Mutating a nanobody against 7,8-dihydroneopterin aldolase from Opitutaceae

Target sequence: MSTDSITLSRMRFHSCHGALPEEKTRPQPWEVTVTLELPLDEAGRTDDLEKTIDYRRIHEAARAVMEGPPVNLVETLACRIAEDLLRAFAQVRAVSVDVTKLKPPVDFDFDGLKARVRRERK

Starting nanobody, numbered sequentially rather than by an antibody scheme: QVQLQESGGGLVQPGGSLRLSCIASGRISSILWIGWFRQVPGKERTFVSGINNVFDRPYYVNSVKGRFTISRDRAKNTVYLQMNSLKPEDTAVYYCAAKLPGRLEEYWGQGTQVTVSS

Predicted starting complex, target first:
């Protein structure tokens, strides 16, 4: 059984999230990747825009969270985006969301902190 | 430009209810989210509740879950905060706030005082 999906890769935001007081007022770089699992066979056969998901709406859902009020945890951002997307698109069987905090305010050298969540329709 | 005007504040006894309103005008079709913050004197404004404009999804800070309900009347361009089971710690100036996509700055109303006192 094949698993069809649509992915919006590495959407970039500059937003104020984190547990430290300075993180709530100083914008930091973030990346968000969203994968929606849904059948694509009908859209692919018919070339019909009404048979797929408008990727602009996927981006809007991520932006609403990433440019929303500050939160403490990367996990909170990822969970909210996943839950919002699953509620918004009835044809989606599962949503995977990666949220990456590219430059955490720590003094050790690494390429950022990523939380990945997956939510399935029940 | 977005303009926000709050109303509905007042003095209420513990356990009572108030309903705050925020009327939005200007370029309101581009609002990303709209909601409420509150401020106690000497402290920073803190998030209370918001609703995103994409999916009408409400968010609440934990201290108000189950007591406060945010809602929107799109025809009147108004957002409401129904505040039930009010406690003295809910005493604050409540501000309506809105944000546009790609901007760091929020738009703010002038605030409405809520006082919960016996």
């Amino acid at each position: 059984m094949s698993t069809d999906s649509i992915t919006l890769s590495r959407m970039r935001f500059h937003s104020c999230h984190g547990a430290l007081p300075e993180e709530k007022t100083r914008p930091q770089p973030w990346e968000v990747t969203v994968t929606l699992e849904l059948p694509l066979d009908e859209a692919g056969r018919t070339d019909d825009l009404e048979k797929t998901i408008d990727y602009r709406r996927i981006h809007e859902a991520a932006r609403a969270v990433m440019e929303g009020p500050p939160v403490n945890l990367v996990e909170t951002l990822a969970c909210r985006i996943a839950e919002d997307l699953l509620r918004a698109f009835a044809q989606v069987r599962a949503v995977s969301v990666d949220v990456t905090k590219l430059k955490p305010p720590v003094d050790f050298d690494f390429d950022g902190l990523k939380a990945r969540v997956r939510r399935e329709r029940k | 430009q977005v303009q926000l005007q709050e109303s509905g504040g007042g003095l209420v006894q513990p356990g009572g209810s108030l309903r705050l309103s925020c009327i939005a005008s200007g370029r309101i079709s581009s609002i990303l989210w709209i909601g409420w913050f509150r401020q106690v004197p000497g402290k920073e404004r803190t998030f209370v509740s918001g609703i995103n404009n994409v999916f009408d999804r409400p968010y609440y800070v934990n201290s108000v879950k189950g007591r406060f309900t945010i809602s929107r009347d799109r025809a009147k361009n108004t957002v409401y905060l129904q505040m039930n089971s009010l406690k003295p710690e809910d005493t604050a100036v409540y501000y309506c706030a809105a944000k546009l996509p790609g901007r760091l700055e929020e738009y703010w109303g002038q605030g409405t005082q809520v006082t919960v006192s016996s």

All structures and outcomes below were predicted by computer, and none was measured in the laboratory.

1. The mutations W33N and F55D together underperformed the starting nanobody in silico. Trp33, in CDR1, had hydrogen-bonded to the backbone of target Glu67 and rested against Gly68 and Pro69, while Phe55, in CDR2, had covered target Ala61 and Ala88. The variant could not be placed reliably on the target. Replacing two aromatic rings with small polar groups probably removed useful nonpolar surface, although neither mutation could be blamed separately. The starting design remained the parent sequence, the basis for the next trial.

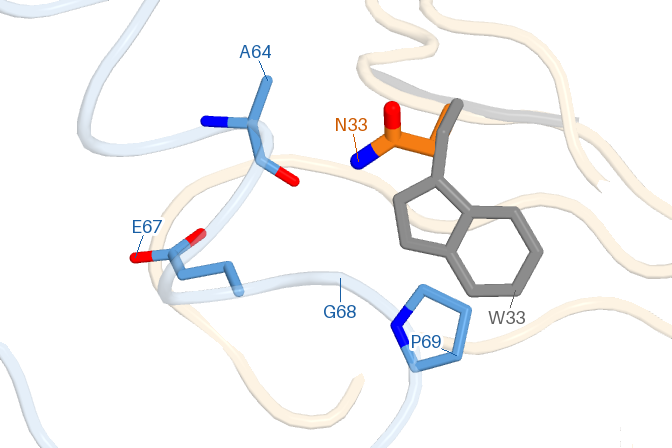
W33N, with the variant laid onto the earlier pose near target Ala64, Glu67, Gly68 and Pro69; close-ups show old side chains in gray, new ones in orange and target residues in blue. The close-ups each come from a single predicted structure, whose polar contacts are dashed; the description keeps to bonds found in a majority of the models.

2. With N52S and F55N, both in CDR2, the nanobody outperformed the parent sequence in silico by a wide margin. Asn52 had touched target Ala64, whereas Ser52 only grazed Pro69, and Asn55 exchanged the phenylalanine's alanine contacts for a faint one with target Asp84. The pose shifted. Trp33 gained a hydrogen bond to the backbone of target Gly68 and a contact with Pro70, and framework Glu44 formed a salt bridge with target Arg26. Meanwhile, binder Leu32 left target Ala64, Val54 left Glu60, and Arg57 lost its salt bridge with Glu83. The smaller side chains may have let the nanobody settle better against the target's Gly68–Pro70 loop. Both mutations were carried forward.

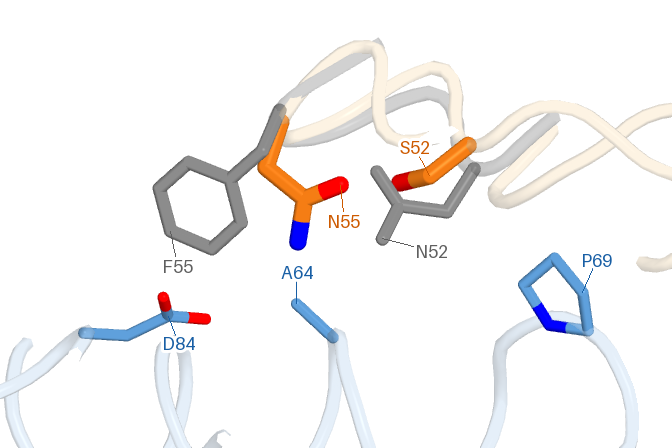
N52S and F55N near target Ala64, Pro69 and Asp84, with the old binder laid onto the new pose.

3. G50L underperformed badly in silico. Gly50, in CDR2, had made only glancing contact with target Pro69, and with leucine there no dependable pose emerged. The absence of a side chain probably left room for the target loop.

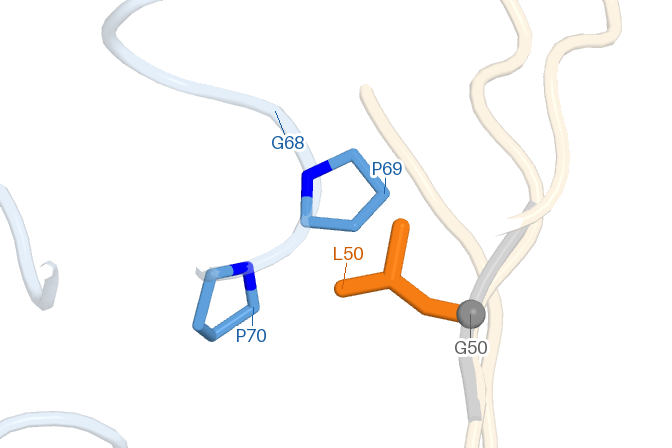
G50L, with the variant laid onto the earlier pose near target Gly68, Pro69 and Pro70.

4. Combining W33N with S52F gave a variant that greatly underperformed in silico. Trp33 had hydrogen-bonded to the backbone of target Glu67 and Gly68 and lain along Gly68, Pro69 and Pro70, with Ser52 at the edge of Pro69. The variant's placement was uncertain. Asparagine cannot match an indole's broad face, and phenylalanine may have crowded the loop, but these effects were not separated.

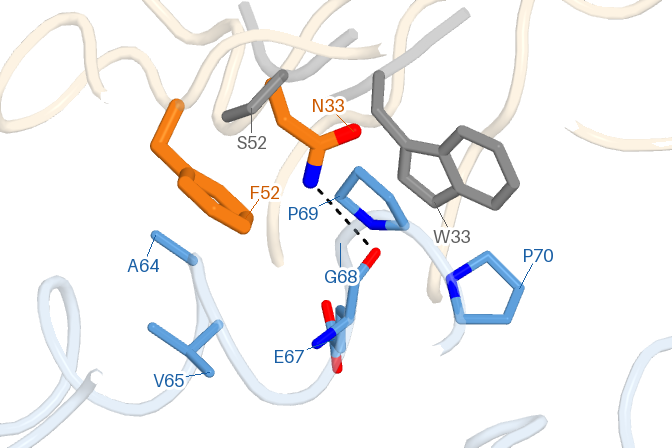
W33N and S52F beside target Ala64, Val65 and Glu67 through Pro70.

5. Y59R fell far short of the parent sequence, underperforming in silico. The ring of Tyr59, in CDR2, had leaned on target Pro69 and Val71, and the arginine variant had no well-defined binding mode. A flexible, charged side chain probably suited this nonpolar patch poorly, especially with target Arg80 nearby.

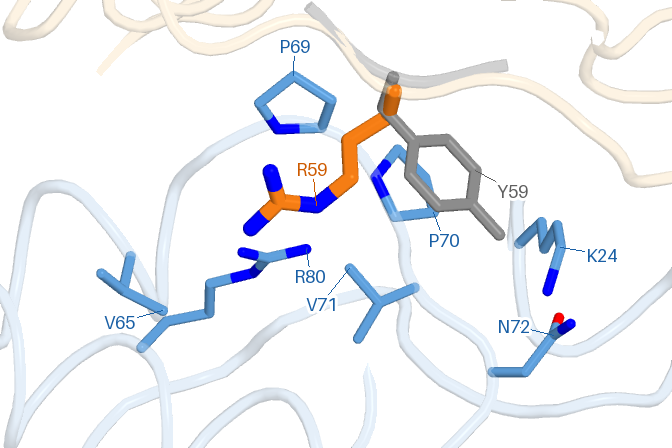
Y59R with nearby target residues including Pro69, Val71 and Arg80.

6. The pair I51P and Y59W also underperformed heavily in silico. In CDR2, Ile51 had just brushed target Pro69, while Tyr59 had met Pro69 and Val71. No trustworthy complex was predicted. Proline could have distorted the binder's strand, or tryptophan could have been too bulky, so the trial did not settle whether another aromatic residue could serve at position 59.

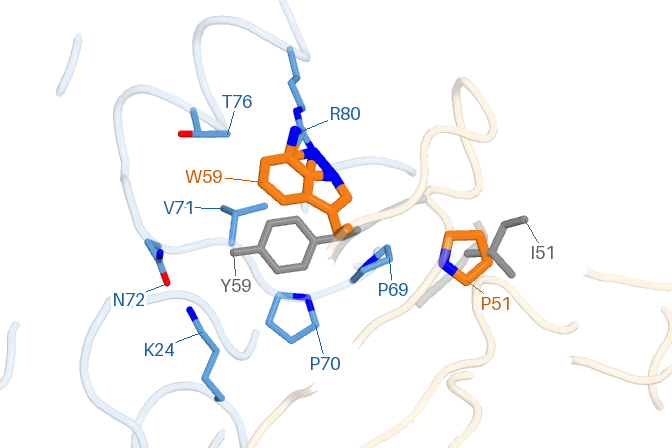
I51P and Y59W with nearby target residues including Pro69, Pro70, Val71 and Arg80.

7. V54R underperformed in silico, and the drop was large. Val54, in CDR2, had sat against Ala64 on a target helix, whereas the arginine variant found no convincing position. A compact hydrocarbon is a natural partner for alanine's methyl group, and a long, charged side chain was probably hard to accommodate there.

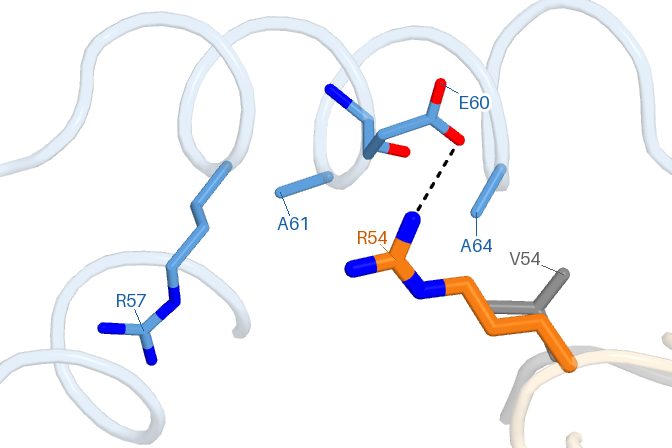
V54R beside the target's Arg57, Glu60, Ala61 and Ala64.

8. The CDR1 mutation L32T underperformed sharply in silico. Thr32 kept the leucine's contact with target Glu67 and added a hydrogen bond to its backbone. However, Trp33 lost its own bond to that backbone, and binder Arg57 lost contact with target Arg80. Binder Glu44 also lost its salt bridge with Arg26 and approached the like-charged target Glu22. The new hydrogen bond apparently did not compensate for these wider changes.

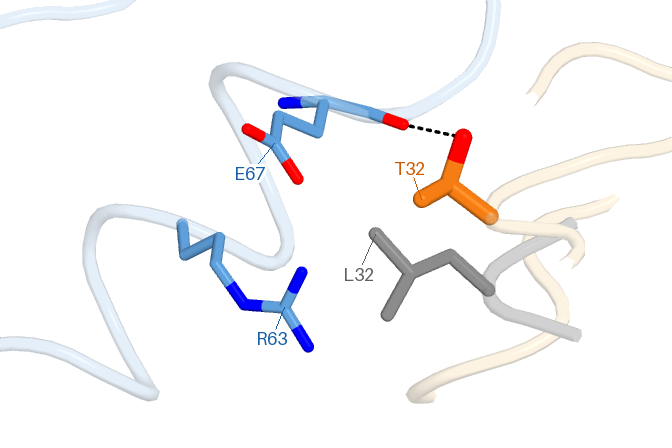
L32T beside target Arg63 and Glu67.

9. N55G left the design underperforming by a large margin in silico. Asn55 had been in only marginal contact with target Asp84, yet the glycine variant had no reliable pose. So small a contact did not explain the loss; added flexibility in CDR2 may have contributed.

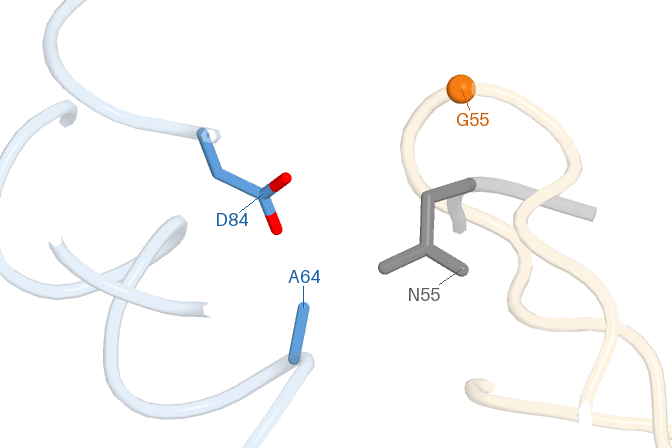
N55G near target Ala64 and Asp84.

10. L32Y likewise underperformed severely in silico. Leu32 had rested on target Glu67, and with tyrosine the complex became ill-defined. Together with the threonine result, this suggested that leucine's size and nonpolar character suited the site better than either a shorter polar group or a larger ring.

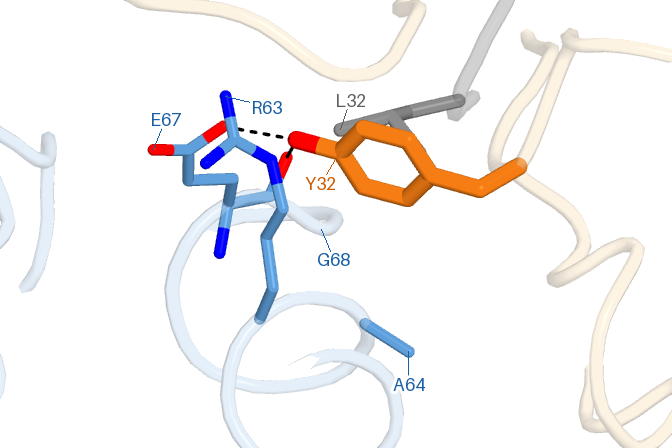
L32Y beside target Arg63, Ala64, Glu67 and Gly68.

11. L100Y, in CDR3, outperformed the parent sequence in silico. Leu100 had made no consistent target contact, and Tyr100 only skimmed target Glu67. Elsewhere, Asn55 gained a hydrogen bond to target Asp84, while Trp33 lost its bond to Gly68, Glu44 its salt bridge with Arg26, and framework Phe47 its contact with target Lys24. The benefit was probably indirect, perhaps a small adjustment of CDR3 or of the whole pose. L100Y joined N52S and F55N in the parent sequence.

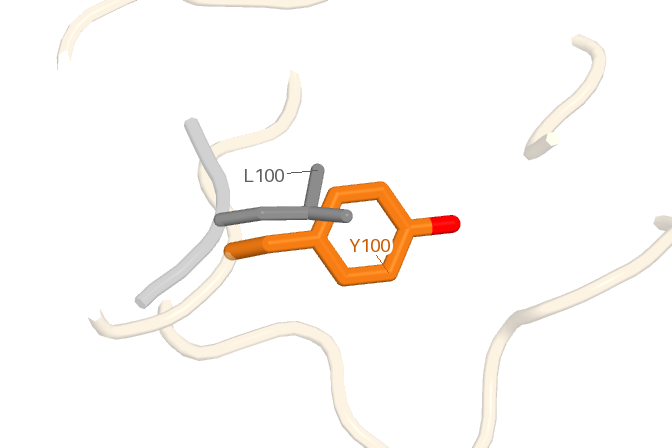
L100Y, with no target residue close enough to be drawn.

12. E105G performed about as well as the parent sequence in silico. Neither residue at this CDR3 position engaged the target consistently. Phe47 regained target Lys24 and Tyr59 hydrogen-bonded to target Arg80, while Asn55 lost its bond to Asp84 and Leu104 left target Pro27. These exchanges may have balanced out, and the mutation was not kept.

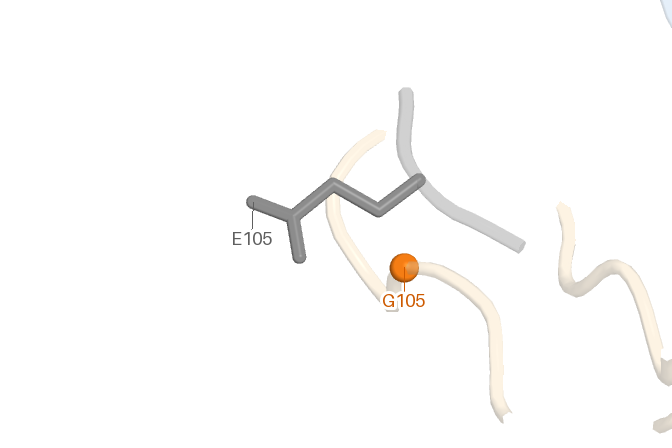
E105G, with the old binder laid onto the new pose and no target residue close enough to be drawn.

13. For D56G, the outcome in silico was essentially unchanged. Neither aspartate nor glycine at this CDR2 position had lasting contact with the target, so the side chain seemed dispensable. The parent sequence retained Asp56.

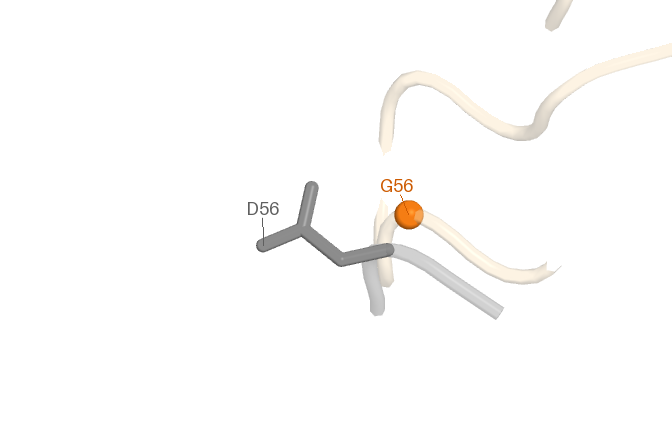
D56G, with no target residue near enough to appear.

14. Y59R paired with L104I strongly underperformed in silico. Tyr59 had contacted target Pro69 and Val71, and Leu104, in CDR3, had contacted target His14 and Pro27. The variant could not be positioned with confidence. Because Y59R alone had done similar harm in trial 5, the effect of isoleucine remained unknown.

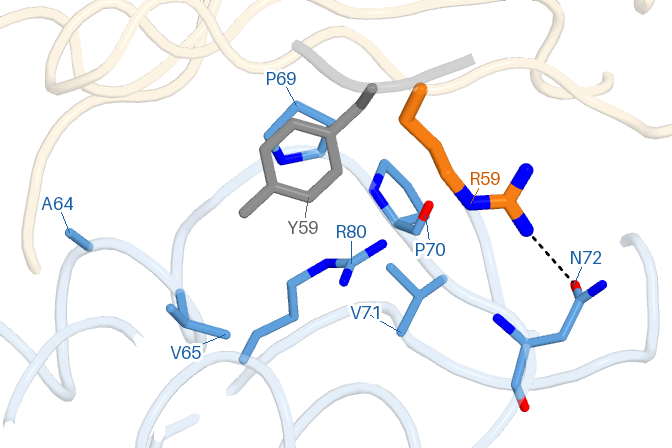
Y59R with nearby target residues including Pro69, Val71 and Arg80.

15. N55I markedly underperformed in silico. Asn55 had been hydrogen-bonded to target Asp84, and the isoleucine variant yielded no credible complex. Isoleucine's side chain cannot donate that bond, and its branching may have strained the CDR2 turn. Losing the bond was unlikely to be the whole explanation, since trial 12 had lost it without penalty.

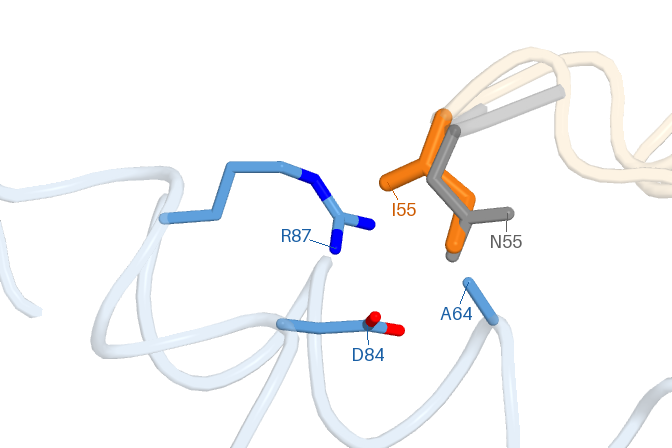
N55I near target Ala64, Asp84 and Arg87.

16. The CDR2 mutation P58L outperformed the parent sequence in silico. Neither proline nor leucine made persistent contact with the target, so the contacts did not explain the gain. Removing proline's backbone constraint may have helped position the neighboring Arg57 and Tyr59. The mutation was kept.

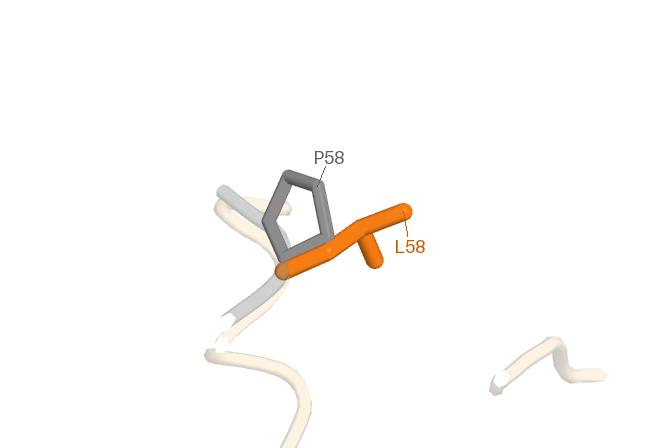
P58L, with no target residue within drawing range.

The best design thus carried N52S, F55N, P58L and L100Y. It far outperformed the starting nanobody in silico, although its predicted interface was only moderately confident.

Final sequence: QVQLQESGGGLVQPGGSLRLSCIASGRISSILWIGWFRQVPGKERTFVSGISNVNDRLYYVNSVKGRFTISRDRAKNTVYLQMNSLKPEDTAVYYCAAKYPGRLEEYWGQGTQVTVSS

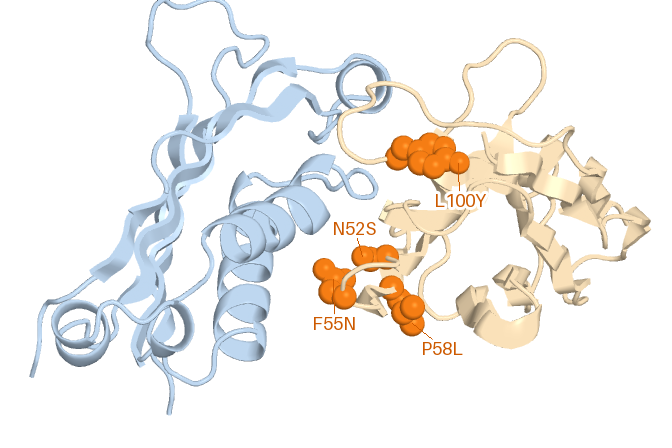
The whole final complex, with the target in pale blue, the binder in pale orange and side chains that differ from the start as orange spheres.

The predictions favored a binder that fitted around the target's Glu67–Val71 segment. Trp33, Phe47 and Tyr59 supplied aromatic surfaces for its glycine, proline and valine residues, while Leu32 lay against Glu67 and both Trp33 and Gly102 hydrogen-bonded to that glutamate. Trp33 was replaced only alongside other mutations, so its importance was inferred. Small residues, Gly50 and Ser52, appeared to leave room for the loop.

On the adjoining helices, the predictions favored compact, nonpolar Val54 against target Ala64 and polar Asn55 facing target Asp84. Binder Arg57 formed salt bridges with Glu83 and Asp84 despite the nearby like charges of Arg80 and Arg87, though it was never varied. At the periphery, binder Glu44, Pro101 and Leu104 met target Thr25, Arg63 and Pro27, respectively. Tyr100 and Leu58 helped with little or no direct contact.

The predictions argued against arginine at binder positions 54 or 59, a bulky side chain at 50, threonine or tyrosine at 32, and glycine or isoleucine at 55.